User: The target is a thioredoxin domain-containing protein from Desulfurobacterium: MKRKIAISLFLAAAFIGGCGQNKTVSQKKPAVQKDSQESKKPKCAVGYNFELTTVNGKKIKLSDFKGKVVVLQFFGTFCPTCRREIPVLNKLYEEYGGKVVVIGMNTDYEGNPPPALKQFVKEEGIKYPVVVTDQKTWMNYPGYFTGSDIIPQTFFIDKNGDVCYYGVGFAPGDEARYKAAIDKLLHG

The starting antibody Fv, numbered sequentially along each chain, is: VH: QVQLVQSGAEVKETGESLNISCKVSGNSFTRYWISWVRQMPGNGLEWMGRILPAASATNYRPSFQGHVTISADKSTSTAYLQWRSLKASDTAMYYCARDRNEPGFGNFLDNALAIWGQGTMVTVSS VL: EIVMTQSPLTLPVTPGAPASISCRSSQSVRIGNGNIFVDWYLQKPGQSPQLLIYLTDDRFSGVPDRFSGSGSGTDFTLKISRVEAEDVGVYYCMQSGPISDFGQGTRLEIK

Predicted starting complex, target first:
């Protein structure tokens, strides 16, 4: 079950997106080791095309968002760090004119979203879609990319459905890091 | 410039506990994966596990799970490799290494170990 | 668990000659649909390892352009276009991922 053809196509696509980024607006200080790395489009992995139901009963697939940057946050309702991230994710969802979609991936529940999760969404003021994660989706995102059971975990998916960046946990300064990742994916 | 400075060589006996350290200079600690790598005398490199200090997230190679503990102290920018009870087979050089990613900005496919400590030789006699 | 197998284990090379080191993975795909990528390291005598190539074919900062990486699927290669005396040491491949695994190493020697 070898994916040699997919590897070739994937590597070629990553190579095409590897154009350098110019930072000429800043000071004359040499940007010696970082210019090519900061400008280069990252190598990305094909995102698993989940199909899950939102708290409002809408079925969504990752492929529904082709042409947009997608941010997935795996979270729990009893996770204080996850809740502190919500205002940042709301802001990211709203400030890009519909070019960025945020999806909350609940890990507490199984199956279709229960009324308790819908109530949580309302109480926390979550402005983006929320679904319940299944095991296959979990294994294809946190399981594959980090191997960690820690939440929150956040995944940054490009306009073609390929996963390019991640975060584990949430700390001060992450909003700026998230925006930098989104900006690279929007312009790449 | 980022440096990983490890604690000094250790000479221990079987059954003793041990904690070796890896101090990371600069602002390059909490949002980077720090790995531990073992090199037994005359042998190759073995990846043991890693920690992301900001989230206290760990991964272990299964053969090391339960034998060692990887931890971090964010206030001192120091990662640790710990044994509760050393075995003679723990005699080895131990390296810490940091990934090449920028802070707060990880690429899942890019876990390359860019910056290495000088190593800590651990000798365990029976 | 992905096993990385290197060949040859010892590689004697005439100064100025090319060298090629192979790394084969036991699987072409990790969990899910993700492909594997390989990193390459050099450990010079008495030194800590140093990164040469990451993500299969990207040269790390400061690494001479005589080093190049390639591969896909299960087969990966490090090439040195012209071996120099400073290139002596043990070369390791490692698959990129949250659970990593080094190959056995290839000792490059000047003959």
């Amino acid at each position: 079950m070898k994916r040699k053809i997919a590897i070739s196509l994937f590597l070629a696509a990553a190579f095409i997106g590897g154009c350098g980024q110019n930072k000429t607006v800043s000071q004359k200080k040499p940007a010696v080791q970082k210019d090519s790395q900061e400008s280069k489009k990252p190598k990305c992995a094909v995102g698993y095309n989940f199909e899950l139901t939102t708290v409002n009963g809408k079925k969504i697939k990752l492929s529904d968002f082709k042409g947009k940057v997608v941010v997935l946050q795996f979270f729990g309702t009893f996770c204080p760090t996850c809740r502190r991230e919500i205002p940042v994710l709301n802001k990211l969802y709203e400030e890009y004119g519909g070019k960025v979609v945020v999806i909350g991936m609940n890990t507490d529940y199984e199956g279709n979203p229960p009324p308790a999760l819908k109530q949580f969404v309302k109480e926390e003021g979550i402005k983006y879609p929320v679904v319940v994660t299944d095991q296959k989706t979990w294994m294809n995102y946190p399981g594959y990319f980090t191997g960690s059971d820690i939440i929150p975990q956040t995944f940054f998916i490009d306009k073609n459905g390929d996963v390019c960046y991640y975060g584990v946990g949430f700390a001060p300064g992450d909003e700026a890091r998230y925006k930098a990742a989104i900006d690279k994916l929007l312009h790449g | 410039q980022v440096q990983l400075v490890q604690s000094g060589a250790e000479v221990k006996e079987t059954g003793e506990s041990l904690n070796i350290s890896c101090k990371v200079s600069g602002n390059s600690f909490t949002r980077y994966w720090i790995s531990w790598v073992r090199q037994m005398p005359g042998n190759g490199l073995e990846w043991m596990g890693r920690i992301l200090p900001a989230a206290s997230a760990t991964n272990y190679r299964p053969s090391f799970q339960g034998h060692v503990t990887i931890s971090a102290d964010k206030s001192t920018s120091t990662a640790y490799l710990q044994w509760r009870s050393l075995k003679a087979s723990d005699t080895a050089m131990y390296y810490c290494a940091r990934d090449r990613n920028e802070p707060g900005f990880g690429n899942f496919l890019d876990n390359a170990l860019a910056i290495w400590g000088q190593g800590t030789m651990v000798t365990v006699s029976s | 668990e992905i096993v990385m197998t290197q060949s040859p284990l010892t590689l004697p090379v005439t100064p100025g000659a090319p060298a090629s080191i192979s790394c084969r993975s036991s699987q072409s795909v990790r969990i899910g649909n993700g492909n594997i990528f390989v990193d390459w390291y050099l450990q010079k005598p008495g030194q800590s390892p140093q990164l040469l190539i990451y993500l299969t074919d990207d040269r790390f900062s400061g690494v001479p352009d005589r080093f190049s990486g390639s591969g896909s699927g299960t087969d990966f290669t490090l090439k040195i276009s012209r071996v120099e005396a400073e290139d002596v040491g043990v070369y390791y491949c490692m698959q990129s991922g949250p659970i990593s695994d080094f190959g056995q190493g290839t000792r490059l020697e000047i003959k």

Reply: All the complexes here are computer models, and the outcomes drawn from them are predictions, not measurements.

User: Gain, loss or no change from VH E102D/VL V29I in the first round?

Reply: No real change is predicted, so the starting design remains the incumbent. Neither original residue holds a steady contact. Afterward, VH Asp102 only grazes target Arg177, and VL Ile29 still has no partner.

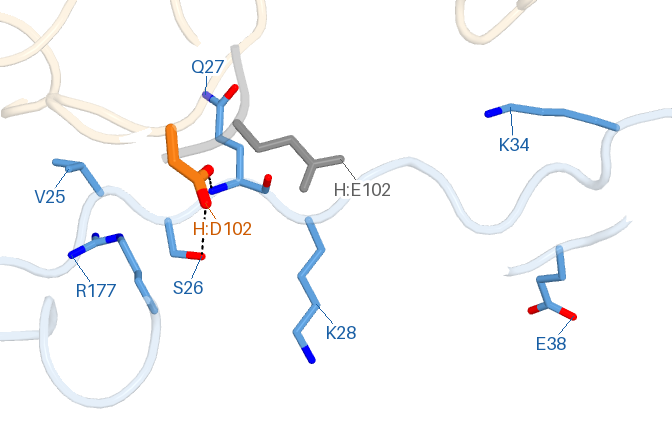
VH E102D is shown with target residues including Glu38 and Arg177, the old side chain in gray, the new in orange and the target in blue. Only one of the repeated predictions is pictured each time, with dashes for its possible hydrogen bonds; the discussion ignores those that don't recur across predictions.

User: What does VH L52P do to the strength of the complex?

Reply: It is predicted to weaken it greatly. VH Leu52 rests against target Val168, and with proline no reliable binding arrangement emerges. Proline may remove that hydrophobic contact or distort CDR-H2.

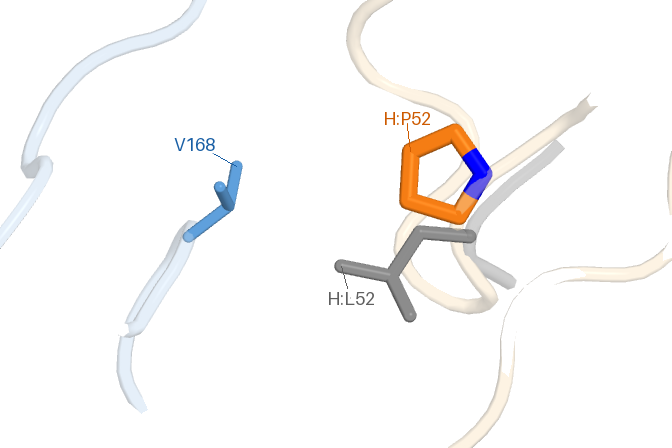
VH L52P is overlaid on the earlier pose beside target Val168.

User: Does VH N107G/VL N35K lose or gain affinity relative to the incumbent?

Reply: It gains predicted affinity and becomes the incumbent. VH Asn107 hydrogen-bonds to the target backbone at Lys43 and Cys164, and VL Asn35 uses its backbone to bond with target Tyr144; their replacements only brush these residues. The binder shifts, losing hydrogen bonds to target Tyr166 but settling VH Pro103 against it. The contacts don't readily explain the gain, and neither edit can be credited alone.

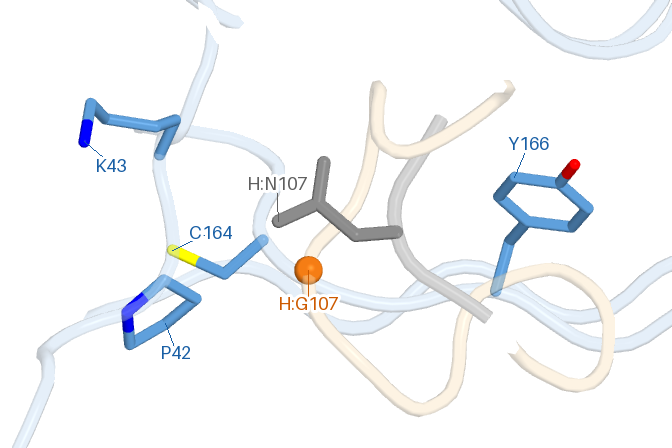
VH N107G is shown with target Pro42, Lys43, Cys164 and Tyr166.

User: How does VH W33Y/G104S fare against the incumbent?

Reply: It fares worse in the models. Light contact at VH position 33 moves from target Tyr166 to Thr146 and Ser148, while VH Ser104, like the glycine, only skims the surface. VH Pro103 leaves target Tyr166, and VH Asn59 loses its bond to target Thr146, which may explain the decline.

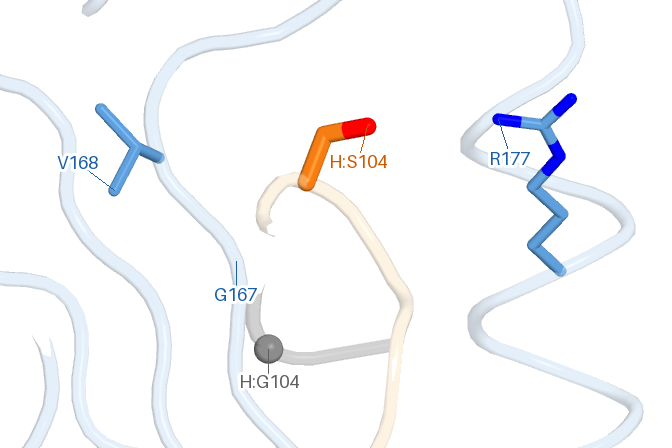
VH G104S is shown with target Gly167, Val168 and Arg177, the old binder overlaid on the new pose.

User: Which better describes VH L52A/S56R: a stronger binder or a weaker one?

Reply: A much weaker one, by prediction, with no dependable placement. In the incumbent, VH Leu52 meets target Val168 and VH Ser56 grazes target Ile150. Losing leucine is a plausible cause, given the proline result, though the bulky arginine could contribute.

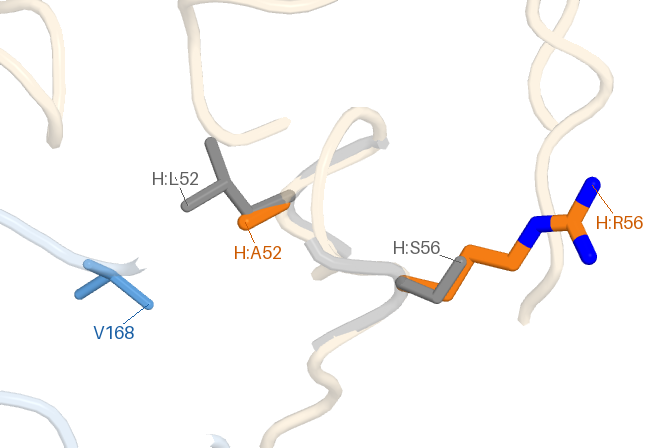
VH L52A/S56R is overlaid on the earlier pose near target Val168.

User: Gain, loss or no change from VH A57K?

Reply: A large predicted loss. VH Ala57 nestles against target Ile150, whereas the lysine variant cannot be placed with confidence. A long, charged side chain probably fits this hydrophobic spot poorly.

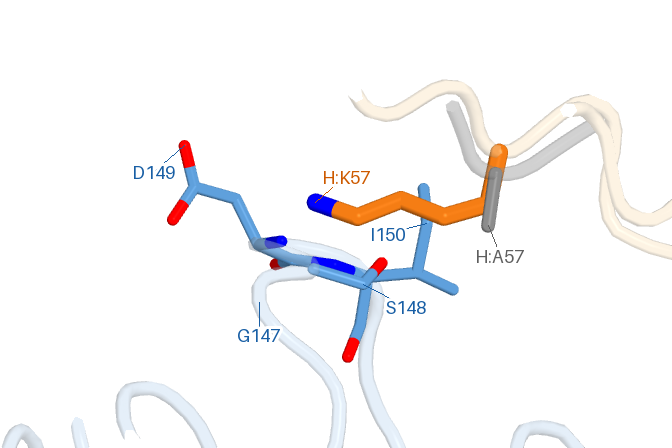
VH A57K is overlaid on the earlier pose beside target Gly147 through Ile150.

User: What does VH G104F do to the strength of the complex?

Reply: Nothing notable is predicted, so glycine stays. VH Gly104 skims target Cys164 through Tyr166, while phenylalanine lies against target Phe156, Arg177, Tyr178 and Ala181 in a shifted pose. There seems to be room for a ring, but the added contact brings no evident benefit.

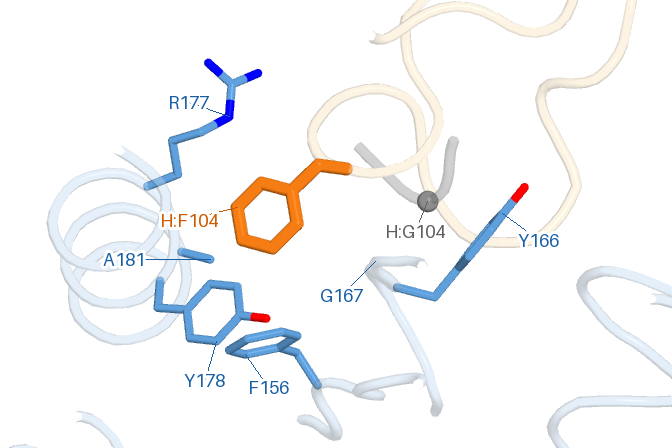
VH G104F is shown with target Phe156, Arg177, Tyr178 and Ala181, the old binder overlaid on the new pose.

User: Does VH R31G/N101L lose or gain affinity?

Reply: It loses a great deal of predicted affinity, leaving no trustworthy pose. VH Arg31 forms a salt bridge with target Asp174, bonds to the backbone of target Pro172 and leans on target Arg177 despite their like charges. VH Asn101 has no steady contact, so removing arginine is the likelier cause, though this round doesn't isolate it.

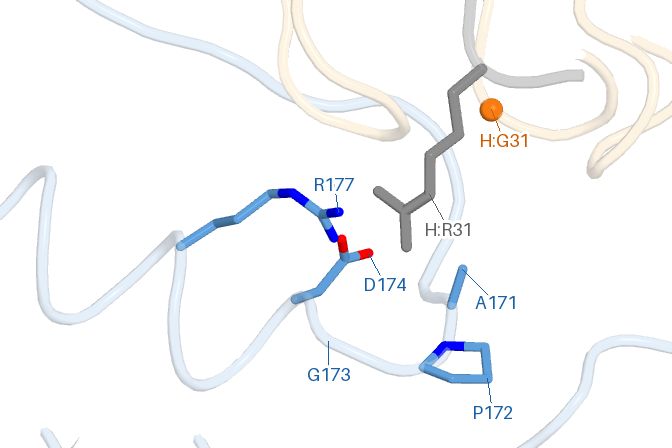
VH R31G is shown with target Pro172, Asp174 and Arg177.

User: How does VL R30K fare against the incumbent?

Reply: About equally in the models, and arginine stays. Both side chains lie against target Tyr144, but lysine lacks arginine's hydrogen bond to that residue's backbone, suggesting the bond matters little.

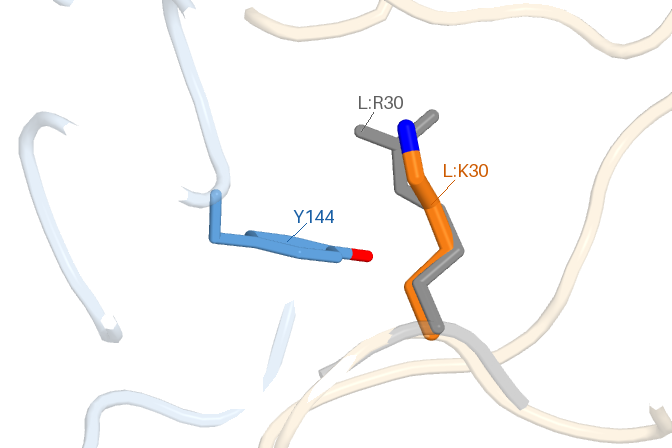
VL R30K is shown with target Tyr144, the old binder overlaid on the new pose.

User: Is VH N59M a stronger binder or a weaker one?

Reply: A weaker one, as modelled. VH Asn59 hydrogen-bonds to the target backbone at Thr146 and Gly147, whereas methionine merely rests on Gly147. VH Arg50 also loses its bond to target Thr146, and VH Ala57 leaves target Ile150. This target loop seems to prefer a polar partner.

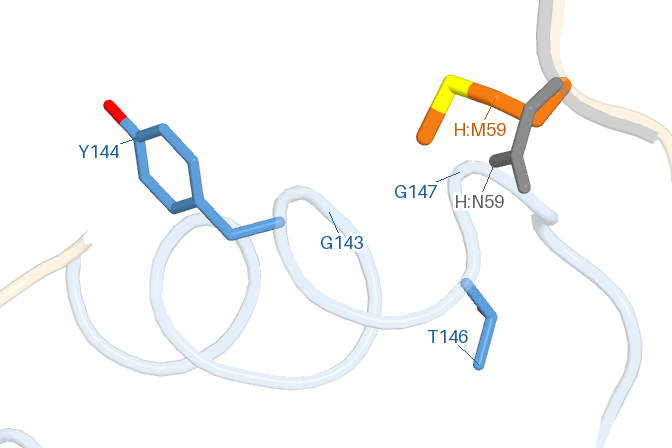
VH N59M is shown with target Thr146 and Gly147, the old binder overlaid on the new pose.

User: Gain, loss or no change from VH A55G/VL N33Y?

Reply: A large computed loss. VH Ala55 sits against target Val168, while glycine only grazes target Ile150, which also loses its contact with VH Ala57. VL position 33 trades target Val46 for Tyr144. Looser CDR-H2 packing may be responsible, but the edits cannot be separated.

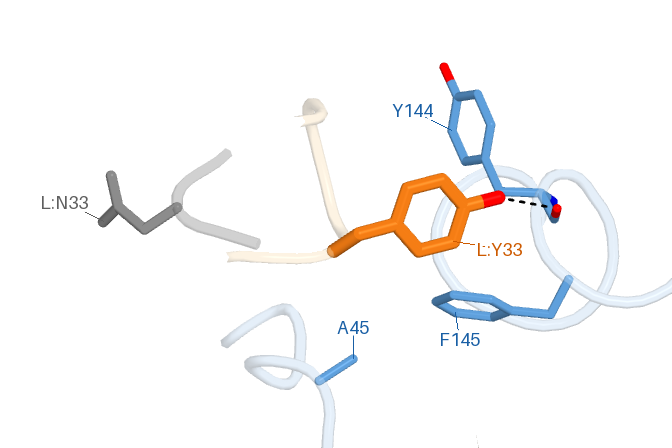
VL N33Y is shown with target Ala45, Tyr144 and Phe145, the old binder overlaid on the new pose.

User: What does VL G34W do to the strength of the complex?

Reply: It is expected to weaken it. Tryptophan presses on target Ala45 and Tyr144, which glycine only brushes, but VL Arg30 loses its bond to that tyrosine's backbone. Since VL R30K sheds the same bond harmlessly, crowding or reduced loop flexibility seems a likelier cause.

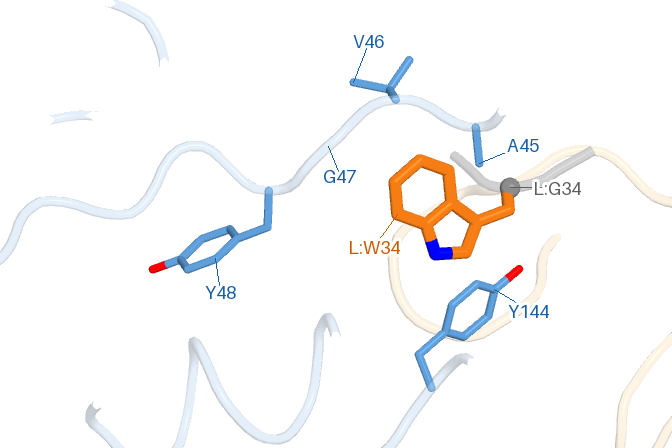
VL G34W is shown with target Ala45 and Tyr144, the old binder overlaid on the new pose.

User: Does VH F108V lose or gain affinity?

Reply: It gains greatly in predicted affinity and becomes the incumbent. VH Phe108 contacts target Phe145 and Cys164. Valine keeps both, adds target Val163, Tyr165 and Tyr166, and forms a backbone-to-backbone hydrogen bond with Cys164. The smaller, beta-branched residue probably lets CDR-H3 lie closer along this target strand.

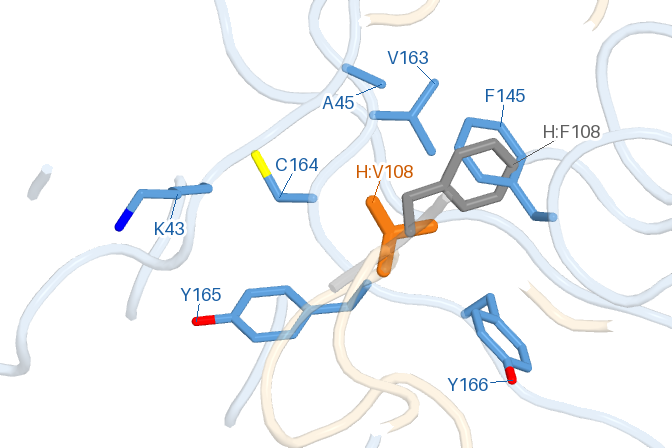
VH F108V is shown with target Phe145 and Val163 through Tyr166.

User: How does VH P103G fare against that incumbent?

Reply: It fares better in the models and is kept. Glycine gives up most of proline's contact with target Tyr166, but the shifted binder gains hydrogen bonds from VH Trp33 to that tyrosine and from VH Asn59 to target Thr146. VH Ala55 also meets target Val168. A more flexible loop may help these residues settle.

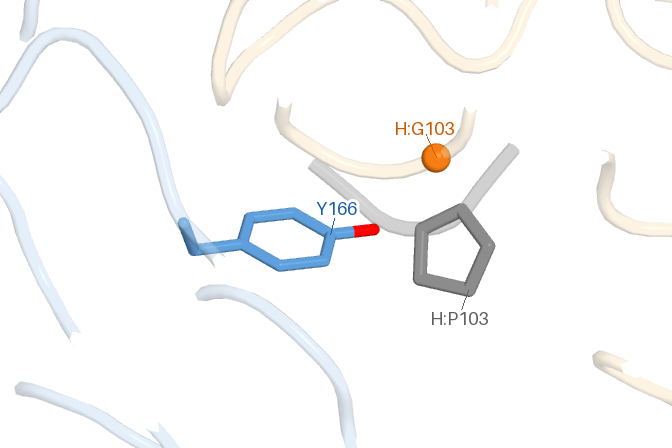
VH P103G is shown with target Tyr166.

User: Which design is best overall, and what does this target want?

Reply: The best carries VH P103G/N107G/F108V and VL N35K, and is predicted to bind far better than the start, with a confidently modelled interface: VH: QVQLVQSGAEVKETGESLNISCKVSGNSFTRYWISWVRQMPGNGLEWMGRILPAASATNYRPSFQGHVTISADKSTSTAYLQWRSLKASDTAMYYCARDRNEGGFGGVLDNALAIWGQGTMVTVSS VL: EIVMTQSPLTLPVTPGAPASISCRSSQSVRIGNGKIFVDWYLQKPGQSPQLLIYLTDDRFSGVPDRFSGSGSGTDFTLKISRVEAEDVGVYYCMQSGPISDFGQGTRLEIK

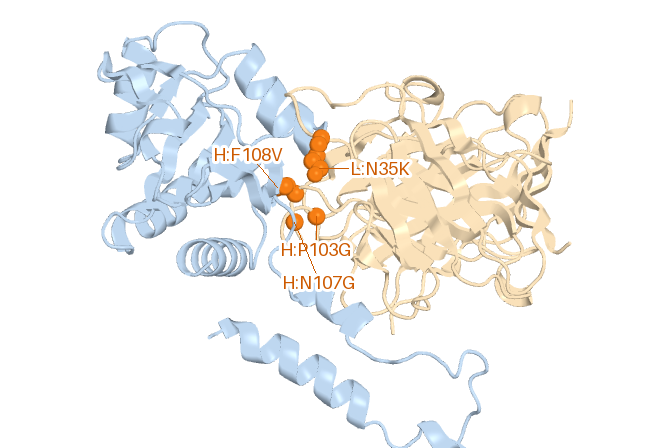
The whole final complex shows the target in pale blue, the binder in pale orange and the changed side chains as orange spheres.

The predictions favor a CDR-H3 that follows the target strand from Val163 to Tyr166, with valine at VH 108 and glycine at VH 103. VH Gly107 and VL Lys35 are supported only as a pair.

They also favor keeping hydrophobic VH Leu52, Ala55 and Ala57 against target Val168 and Ile150, polar VH Asn59 at the backbone of target Thr146 and Gly147, and probably positive VH Arg31 opposite target Asp174. Acidic VL Asp57 and Asp58 pair with target Lys43, though no round tests them.

The models argue against proline at VH 52, lysine at VH 57, methionine at VH 59 and tryptophan at VL 34. Close fit appears to count for more here than added bulk.